The target is a group-specific protein from Bacillaceae, and the binder is a nanobody of 125 residues. The site is formed by several helices and the loops near the target's N-terminus, and it mixes hydrophobic patches with charged side chains.

Target sequence: MGRNKYEGSWIESNFIEIDWMLSKENLVELLKSVVNGTSQFTHQQICNWCDKHYTDETELDGEKLYDVLEDISTQWDLYLTNTYTLKELQHMDFSKVKLPIEWFERWVGELS

Starting nanobody: QVQLQESGGGLVQPGSSLRLSCAASGFRFNLRFMHWVRQAPGKGPEWVSIINPDGSNTNYATSVKGRFSISRDNPSKTLYLQMNSLRPEDSAVYYCARASLLNFFKIDFNDSRYRGQGTQVTVSS

A model of the two together, with the target as the first chain:
């Protein structure tokens, strides 16, 4: 796959988004599955699911579910940009990126 | 809800400059890689430029390198494309696009959640 990461390219057809509906129970299940080592999804897939379900509407401020969704998607971006140079990022396979397990433990605890 | 609104296009002569703007809302703009893409009539989309979250790293398609400059203003959630020395082959609809968390460097142009409606640039015809 001769992608020049700066030349732009289209999403590979083999990516599958998590199609679960948004709920606290579903988020807890996704996070716990990582902690327990049983996840059927990559960390990339889980973080993407959080990002697409996050909303910053003010009527939902203070609800813990949305705070956790925001933090997960934020920490994914920060982890990558703080850990790797731009050159490394353009050659990486993001589907193999693993966030620290203790972050998942913390997020589960925040939803309890 | 992600919203991206491009502006600043127009009809210009070869050699002219234009500055495109993209107003962003509904997501953490300062955390996302952003792109410009363009699409000429009857052609597939063509990637133009990328900028990282703090604006410190950029890159360009070979066809525009040295003539176009991408920038961003995170406080105002605005992305820019300065286009200099415009040529007829630069004529296209220009879109700003937000990278997804799937890959900072890939765009799903068919997923309207991640791009605006575009602004037309026409260089002398």
């Amino acid at each position: 796959m001769g992608r020049n990461k700066y030349e732009g390219s289209w999403i590979e057809s083999n990516f599958i988004e998590i199609d679960w509906m948004l709920s606290k129970e579903n988020l807890v299940e996704l996070l716990k599955s990582v902690v327990n080592g049983t996840s059927q999804f990559t960390h990339q897939q889980i973080c993407n699911w959080c990002d697409k379900h996050y909303t910053d509407e003010t009527e939902l401020d203070g609800e813990k579910l949305y705070d956790v969704l925001e933090d997960i998607s934020t920490q994914w971006d920060l982890y990558l940009t703080n850990t790797y140079t731009l050159k490394e990022l353009q050659h990486m396979d993001f589907s193999k990126v693993k966030l620290p397990i203790e972050w998942f433990e913390r997020w589960v605890g925040e939803l309890s | 809800q992600v919203q991206l609104q491009e502006s600043g296009g127009g009809l210009v002569q070869p050699g002219s400059s234009l500055r495109l703007s993209c107003a962003a809302s509904g997501f953490r703009f300062n955390l996302r890689f952003m792109h410009w893409v363009r699409q000429a009539p009857g052609k597939g989309p063509e990637w133009v430029s990328i900028i990282n979250p703090d604006g410190s790293n950029t890159n360009y398609a070979t066809s525009v390198k040295g003539r176009f400059s991408i920038s961003r203003d995170n406080p105002s959630k605005t992305l820019y494309l300065q286009m200099n020395s415009l040529r007829p082959e630069d004529s296209a609809v220009y879109y700003c696009a937000r990278a997804s968390l799937l890959n900072f460097f890939k765009i799903d142009f068919n997923d309207s959640r991640y791009r605006g409606q575009g602004t037309q640039v026409t260089v002398s015809s």

Residues are numbered sequentially along each chain, not by an antibody scheme. Every structure and outcome here is computed, not measured.

At the start, CDR3 makes most of the contacts, setting L101, L102, F104 and F105 mainly against the target's helices. The binder's R32 forms salt bridges with target D51 and D77, and its R98 also pairs with D51. Each step mutates the reference, meaning the best design so far, which is initially the starting nanobody.

Step 1 combines L101E and F104W. L101 lies against target C47, D51, S73 and W76, and F104 against target D77, L80, L89 and F94. The variant ranks lower and cannot be placed reliably on the target. A glutamate may be repelled by target D51, or tryptophan may be too bulky, but the two effects cannot be separated.

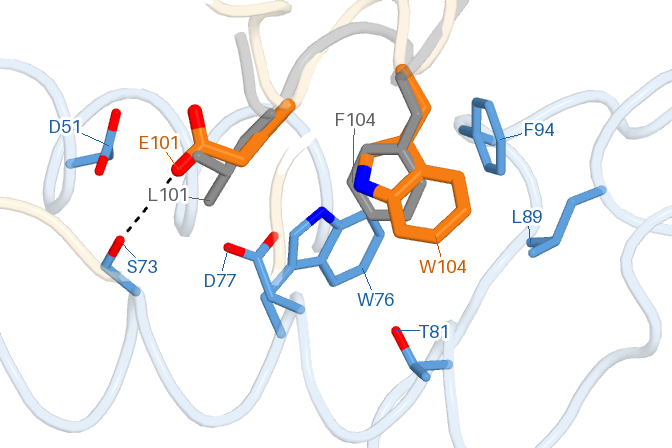
L101E and F104W, with old side chains in gray, new ones in orange, and target residues including D51, W76 and F94 in blue. In every panel, a dashed line is a polar contact in that particular model; only those that persist from model to model count as bonds in the text.

Step 2 pairs L101R with L102I. Next to L101 and its helical patch, L102 touches target F15, Q44 and N48, with a backbone hydrogen bond to Q44. The ranking is essentially unchanged, so the reference stays. In a shifted pose, R101 forms a salt bridge with target D51 but leaves C47 and W76, while I102 reaches target I11. Gains and losses may cancel.

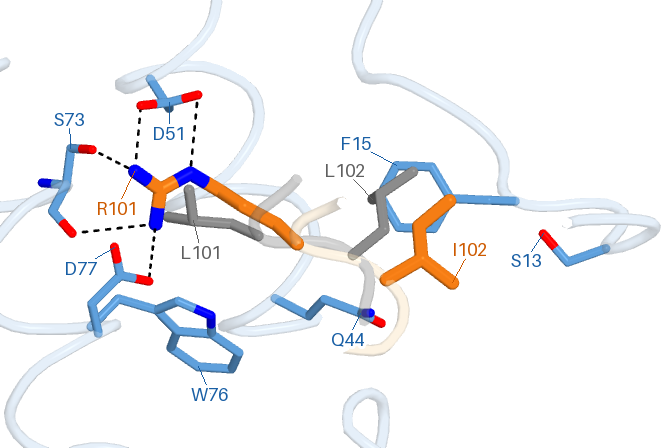
L101R and L102I near target F15, Q44, D51 and W76.

Step 3 introduces F33D in CDR1 and N59Y in CDR2. F33 rests on target L86, while N59 has no lasting contact. This pair underperforms in silico, and no dependable pose emerges. One plausible cost is putting a carboxylate where an aromatic ring covered a leucine.

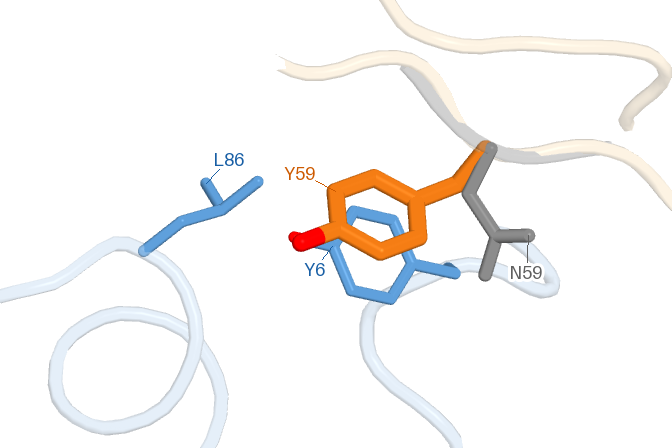
N59Y near target Y6 and L86, with the variant overlaid on the reference pose.

Step 4 makes L102I and I107V. L102 sits by target F15, Q44 and N48, and I107 has no steady partner. The variant ranks far higher and becomes the reference. The pose shifts, I102 adds target I11, and V107 lies against target W10 while forming backbone-to-backbone hydrogen bonds with S9 and I11. The binder's V37 also meets W10, and its K106 meets S9. This strand-like pairing with the target's N-terminal loop probably explains the gain, though neither mutation is tested alone.

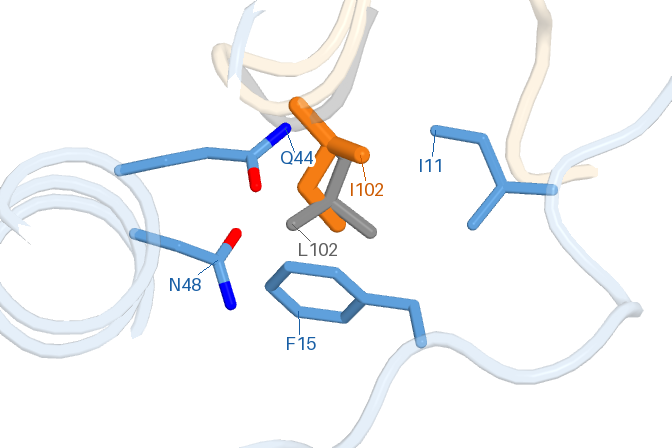
L102I among target I11, F15, Q44 and N48.

Step 5 tries N103M with F105V. N103 only grazes target I11 and F94, whereas F105 contacts target Y6, L86, L89 and Q90. The result ranks far worse, with no reliable pose. Valine is probably too short to span the surface the ring covers, and the methionine may add a cost of its own.

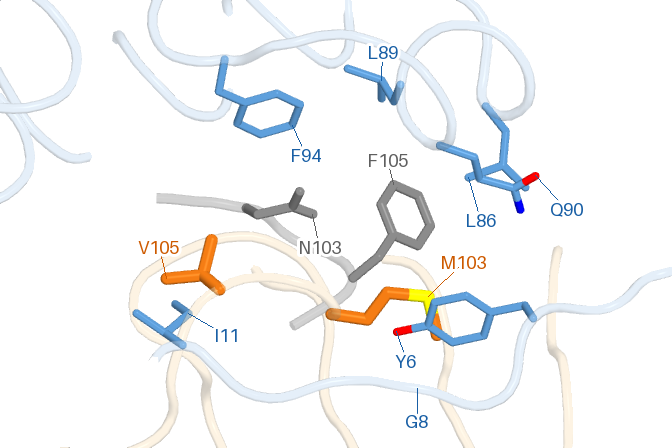
F105V and N103M overlaid on the reference pose, near target Y6, I11, L86 and F94.

Step 6 brings S56D and L101P. S56 makes no steady contact, while L101 touches target C47, D51, S73 and W76. The variant ranks about level with the reference and is not kept. D56 finds no partner. P101 trades target S73 for N48 and retains a backbone hydrogen bond to W76, so the compact ring seems able to stand in for leucine.

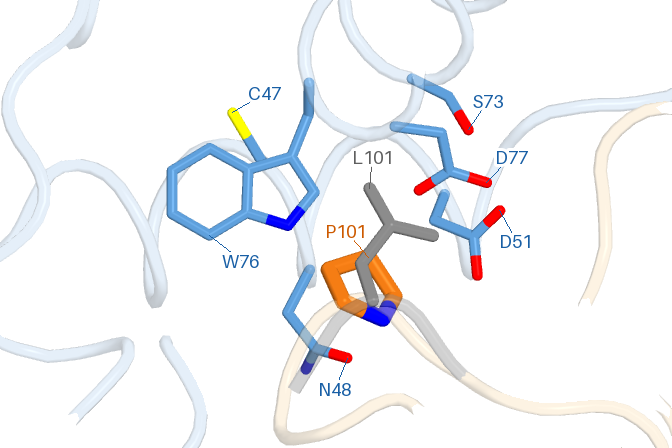
L101P beside target C47, N48, D51 and W76.

Step 7 couples N30E with L101P. N30 has no regular partner, and L101 occupies the same patch around target C47 and W76. This design is expected to be a stronger binder, and both mutations are carried forward. P101 sits as in step 6, the binder's Y114 gains contact with target D51, and its R28 loses a salt bridge to target E70. E30 makes no steady contact, so the source of the gain is unclear.

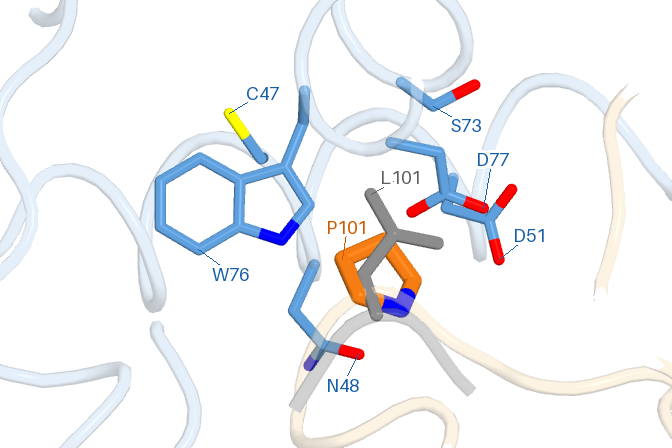
L101P with target C47, N48, S73 and W76 around it.

Step 8 is the single mutation N103W, at a residue that leans on target F94. It ranks far lower. The tryptophan meets target W10, but the pose shifts, and backbone hydrogen bonds are lost from P101 to target W76 and from V107 to target I11. The large ring apparently pushes CDR3 out of alignment.

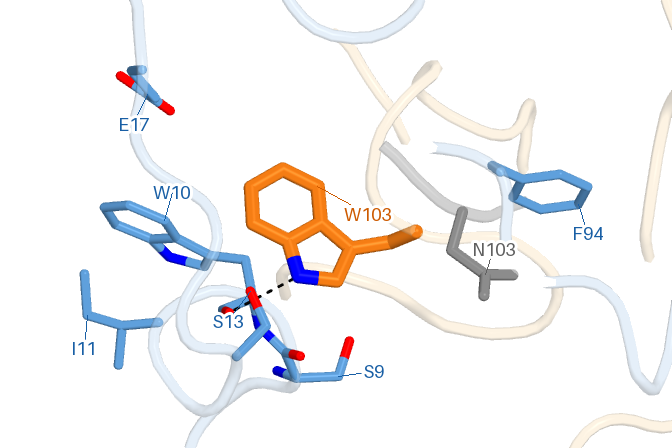
N103W near target W10, I11 and F94.

Step 9 tests S56D alone, at a CDR2 position with no lasting target contact. The variant outperforms the reference in silico and replaces it. D56 has no steady partner either, so contacts do not explain the result. The same mutation was part of the level pair in step 6, a hint that its effect depends on the surrounding sequence.

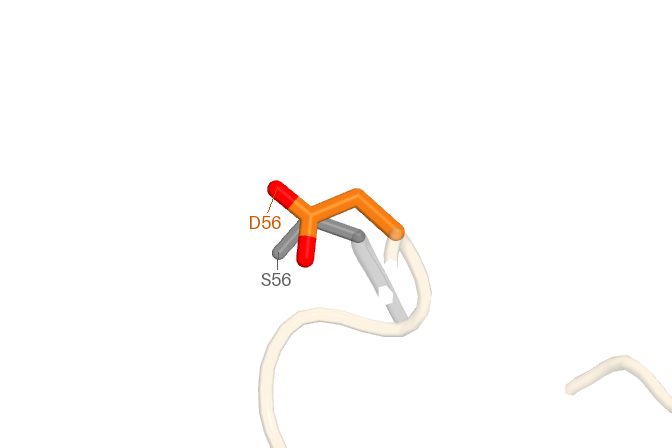
S56D, with no target residue close enough to be drawn.

Step 10 joins N103Y to D111S. N103 now just brushes target F94, and D111 forms a salt bridge with target K52. A much weaker binder is predicted. Y103 reaches target I11 and the backbone of E12, but the pose moves, the salt bridge disappears, and P101 loses its hydrogen bond to target W76. The echo of step 8 suggests that bulk at 103 is part of the problem.

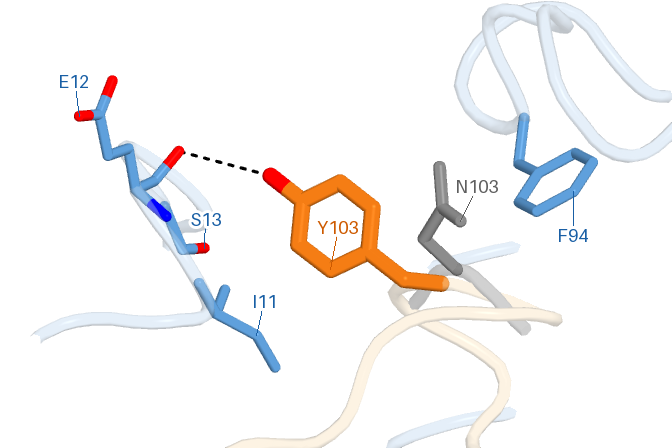
N103Y beside target I11, E12, S13 and F94.

Step 11 exchanges two aromatics through F104W and Y114F. F104 sits among target W76, D77, L80 and F94, while Y114 hydrogen-bonds to target D51 and lies along K52. The design ranks far worse. W104 gains target L89 but loses W76, and F114, lacking the hydroxyl, loses the hydrogen bond. Either change could be responsible.

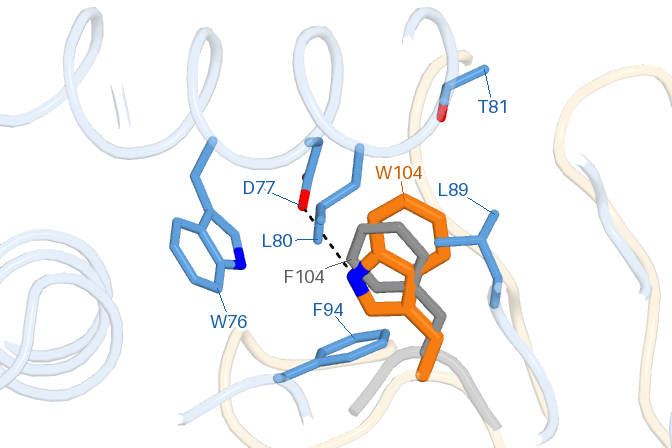
F104W among target W76, D77, L80, L89 and F94.

Step 12 makes N59T and Y114A. In this reference, N59 hydrogen-bonds to the backbone of target Y6, and Y114 engages target D51 and K52. The variant ranks lower. Neither new residue holds a target contact, probably because both are too short to reach the old partners.

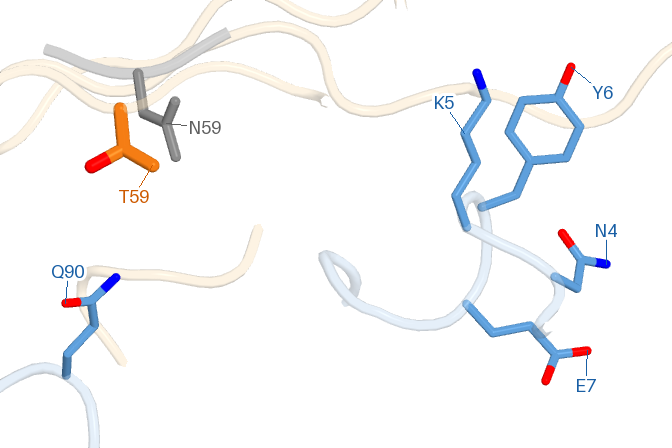
N59T near target K5, Y6 and E7.

Step 13 applies F104L alone, replacing the ring that lies among target W76, D77, L80 and F94. It underperforms in silico by a wide margin. Leucine touches target L80, L89 and F94 but not W76 or D77. Hydrophobicity alone seems insufficient here, and the pocket probably suits the size and flat shape of phenylalanine.

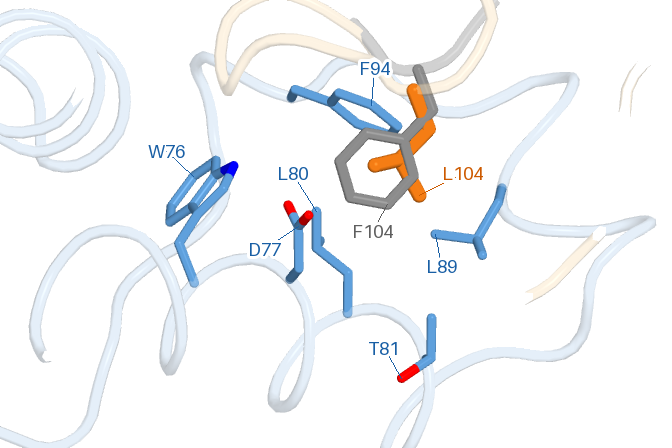
F104L surrounded by target W76, L80, L89 and F94.

Step 14 is S100A, at a serine in only glancing contact with target I11 and N48. The variant ranks far lower. Alanine still skims N48, and so small a change in contacts does not account for the drop. The serine hydroxyl might help hold CDR3 in shape.

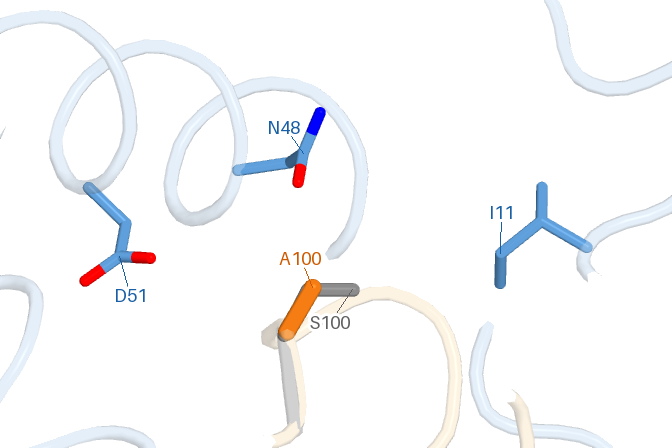
S100A near target I11, N48 and D51.

Step 15 combines V107T and D111Y. V107 pairs with the backbone of target S9 and I11 and touches W10, while D111 bridges to target K52. The design is expected to bind far more weakly. The pose shifts, all of those interactions vanish, and both new residues make only marginal contact. Threonine has valine's shape, but its hydroxyl may sit poorly against tryptophan, and the lost charge pair could matter as much.

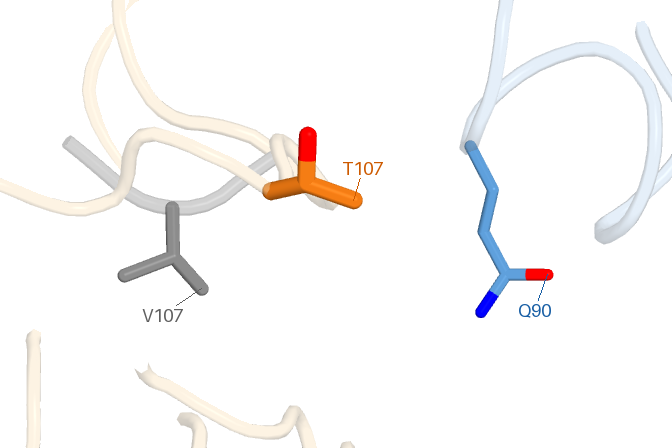
V107T near target Q90, with the reference binder overlaid on the new pose.

Step 16 introduces I102T and F105I. I102 contacts target I11, F15 and N48. F105 covers target Y6, L86, L89 and Q90 and pairs its backbone with S9. Together the mutations rank far worse. T102 loses I11, and I105 loses both Y6 and the bond to S9. Both positions thus give up part of their hold on the target's N-terminal loop, the likely cause.

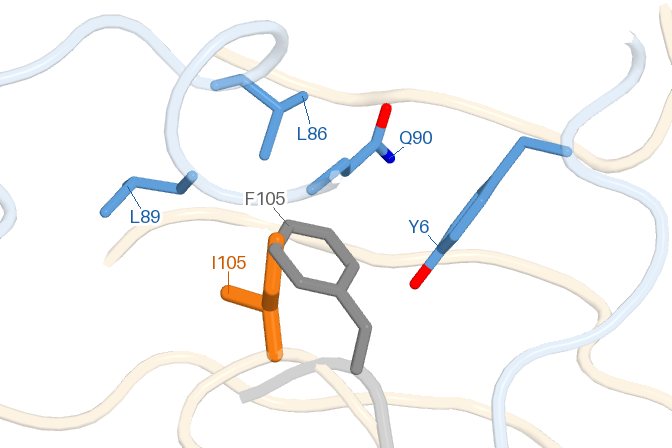
F105I beside target Y6, L86, L89 and Q90.

Step 17 pairs I102G with R113K. I102 lies between target I11, F15 and N48, while R113 runs along target K52 and forms a salt bridge with target D56. This variant falls far down the ranking and has no trustworthy pose. Glycine removes the side chain and loosens the backbone, making it a likelier cause than the charge-preserving lysine, though neither is isolated.

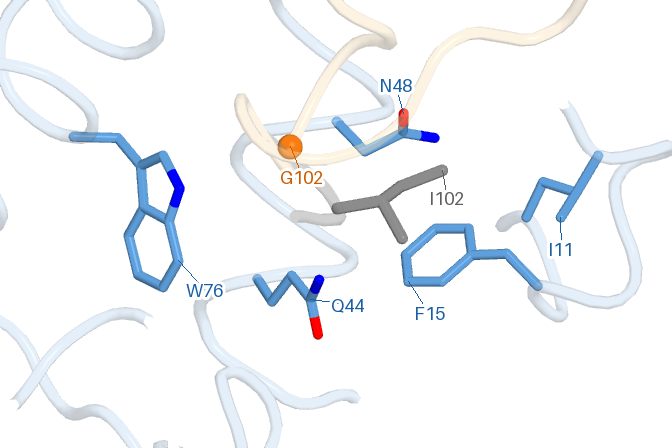
I102G near target I11, F15, Q44 and N48.

Step 18 makes Y114H, at the tyrosine that hydrogen-bonds to target D51 and rests on K52. It ranks worse. Histidine scarcely reaches D51 and leaves K52. As with phenylalanine and alanine here, the hydrogen bond is gone, suggesting that both tyrosine's length and its hydroxyl matter.

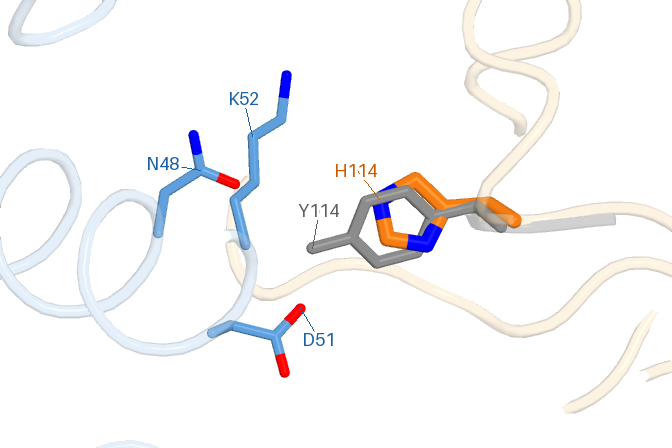
Y114H near target N48, D51 and K52.

The best design overall is the reference from step 9. It carries N30E, S56D, L101P, L102I and I107V, and ranks far higher than the start.

Final nanobody: QVQLQESGGGLVQPGSSLRLSCAASGFRFELRFMHWVRQAPGKGPEWVSIINPDGDNTNYATSVKGRFSISRDNPSKTLYLQMNSLRPEDSAVYYCARASPINFFKVDFNDSRYRGQGTQVTVSS

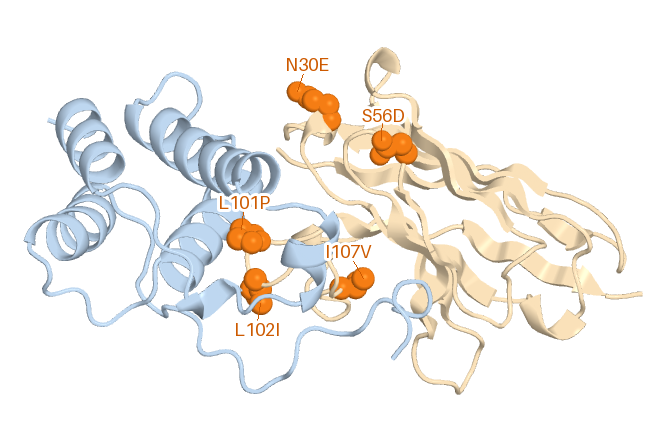
The final complex, with the target in pale blue, the binder in pale orange, and side chains that differ from the start as orange spheres.

Against this target, the predictions favor a CDR3 that holds the helices and the N-terminal loop together. On the helices, they favor phenylalanine at binder position 104, among target W76, L80 and F94, and a nonpolar proline or leucine at 101. Toward the loop, they favor isoleucine at 102, phenylalanine at 105 and valine at 107, with backbone pairing to target S9 and I11. The binder's framework residues V37, P45 and W47 gather around target W10, and its F33 covers target L86.

The favored polar groups complement the target's charges: binder R32, R98 and the hydroxyl of Y114 face target D51, binder D111 faces target K52, and binder R113 faces target D56. Serine at 100 is preferred, and the best design has acidic residues at 30 and 56, although direct contacts explain none of these. The predictions disfavor bulky residues at 103, smaller or more polar replacements at 102, 104, 105 and 107, and tryptophan at 104, with the caution that many of these were tested only in pairs. A new side-chain contact does not appear to make up for disturbing the backbone hydrogen bonds that anchor CDR3.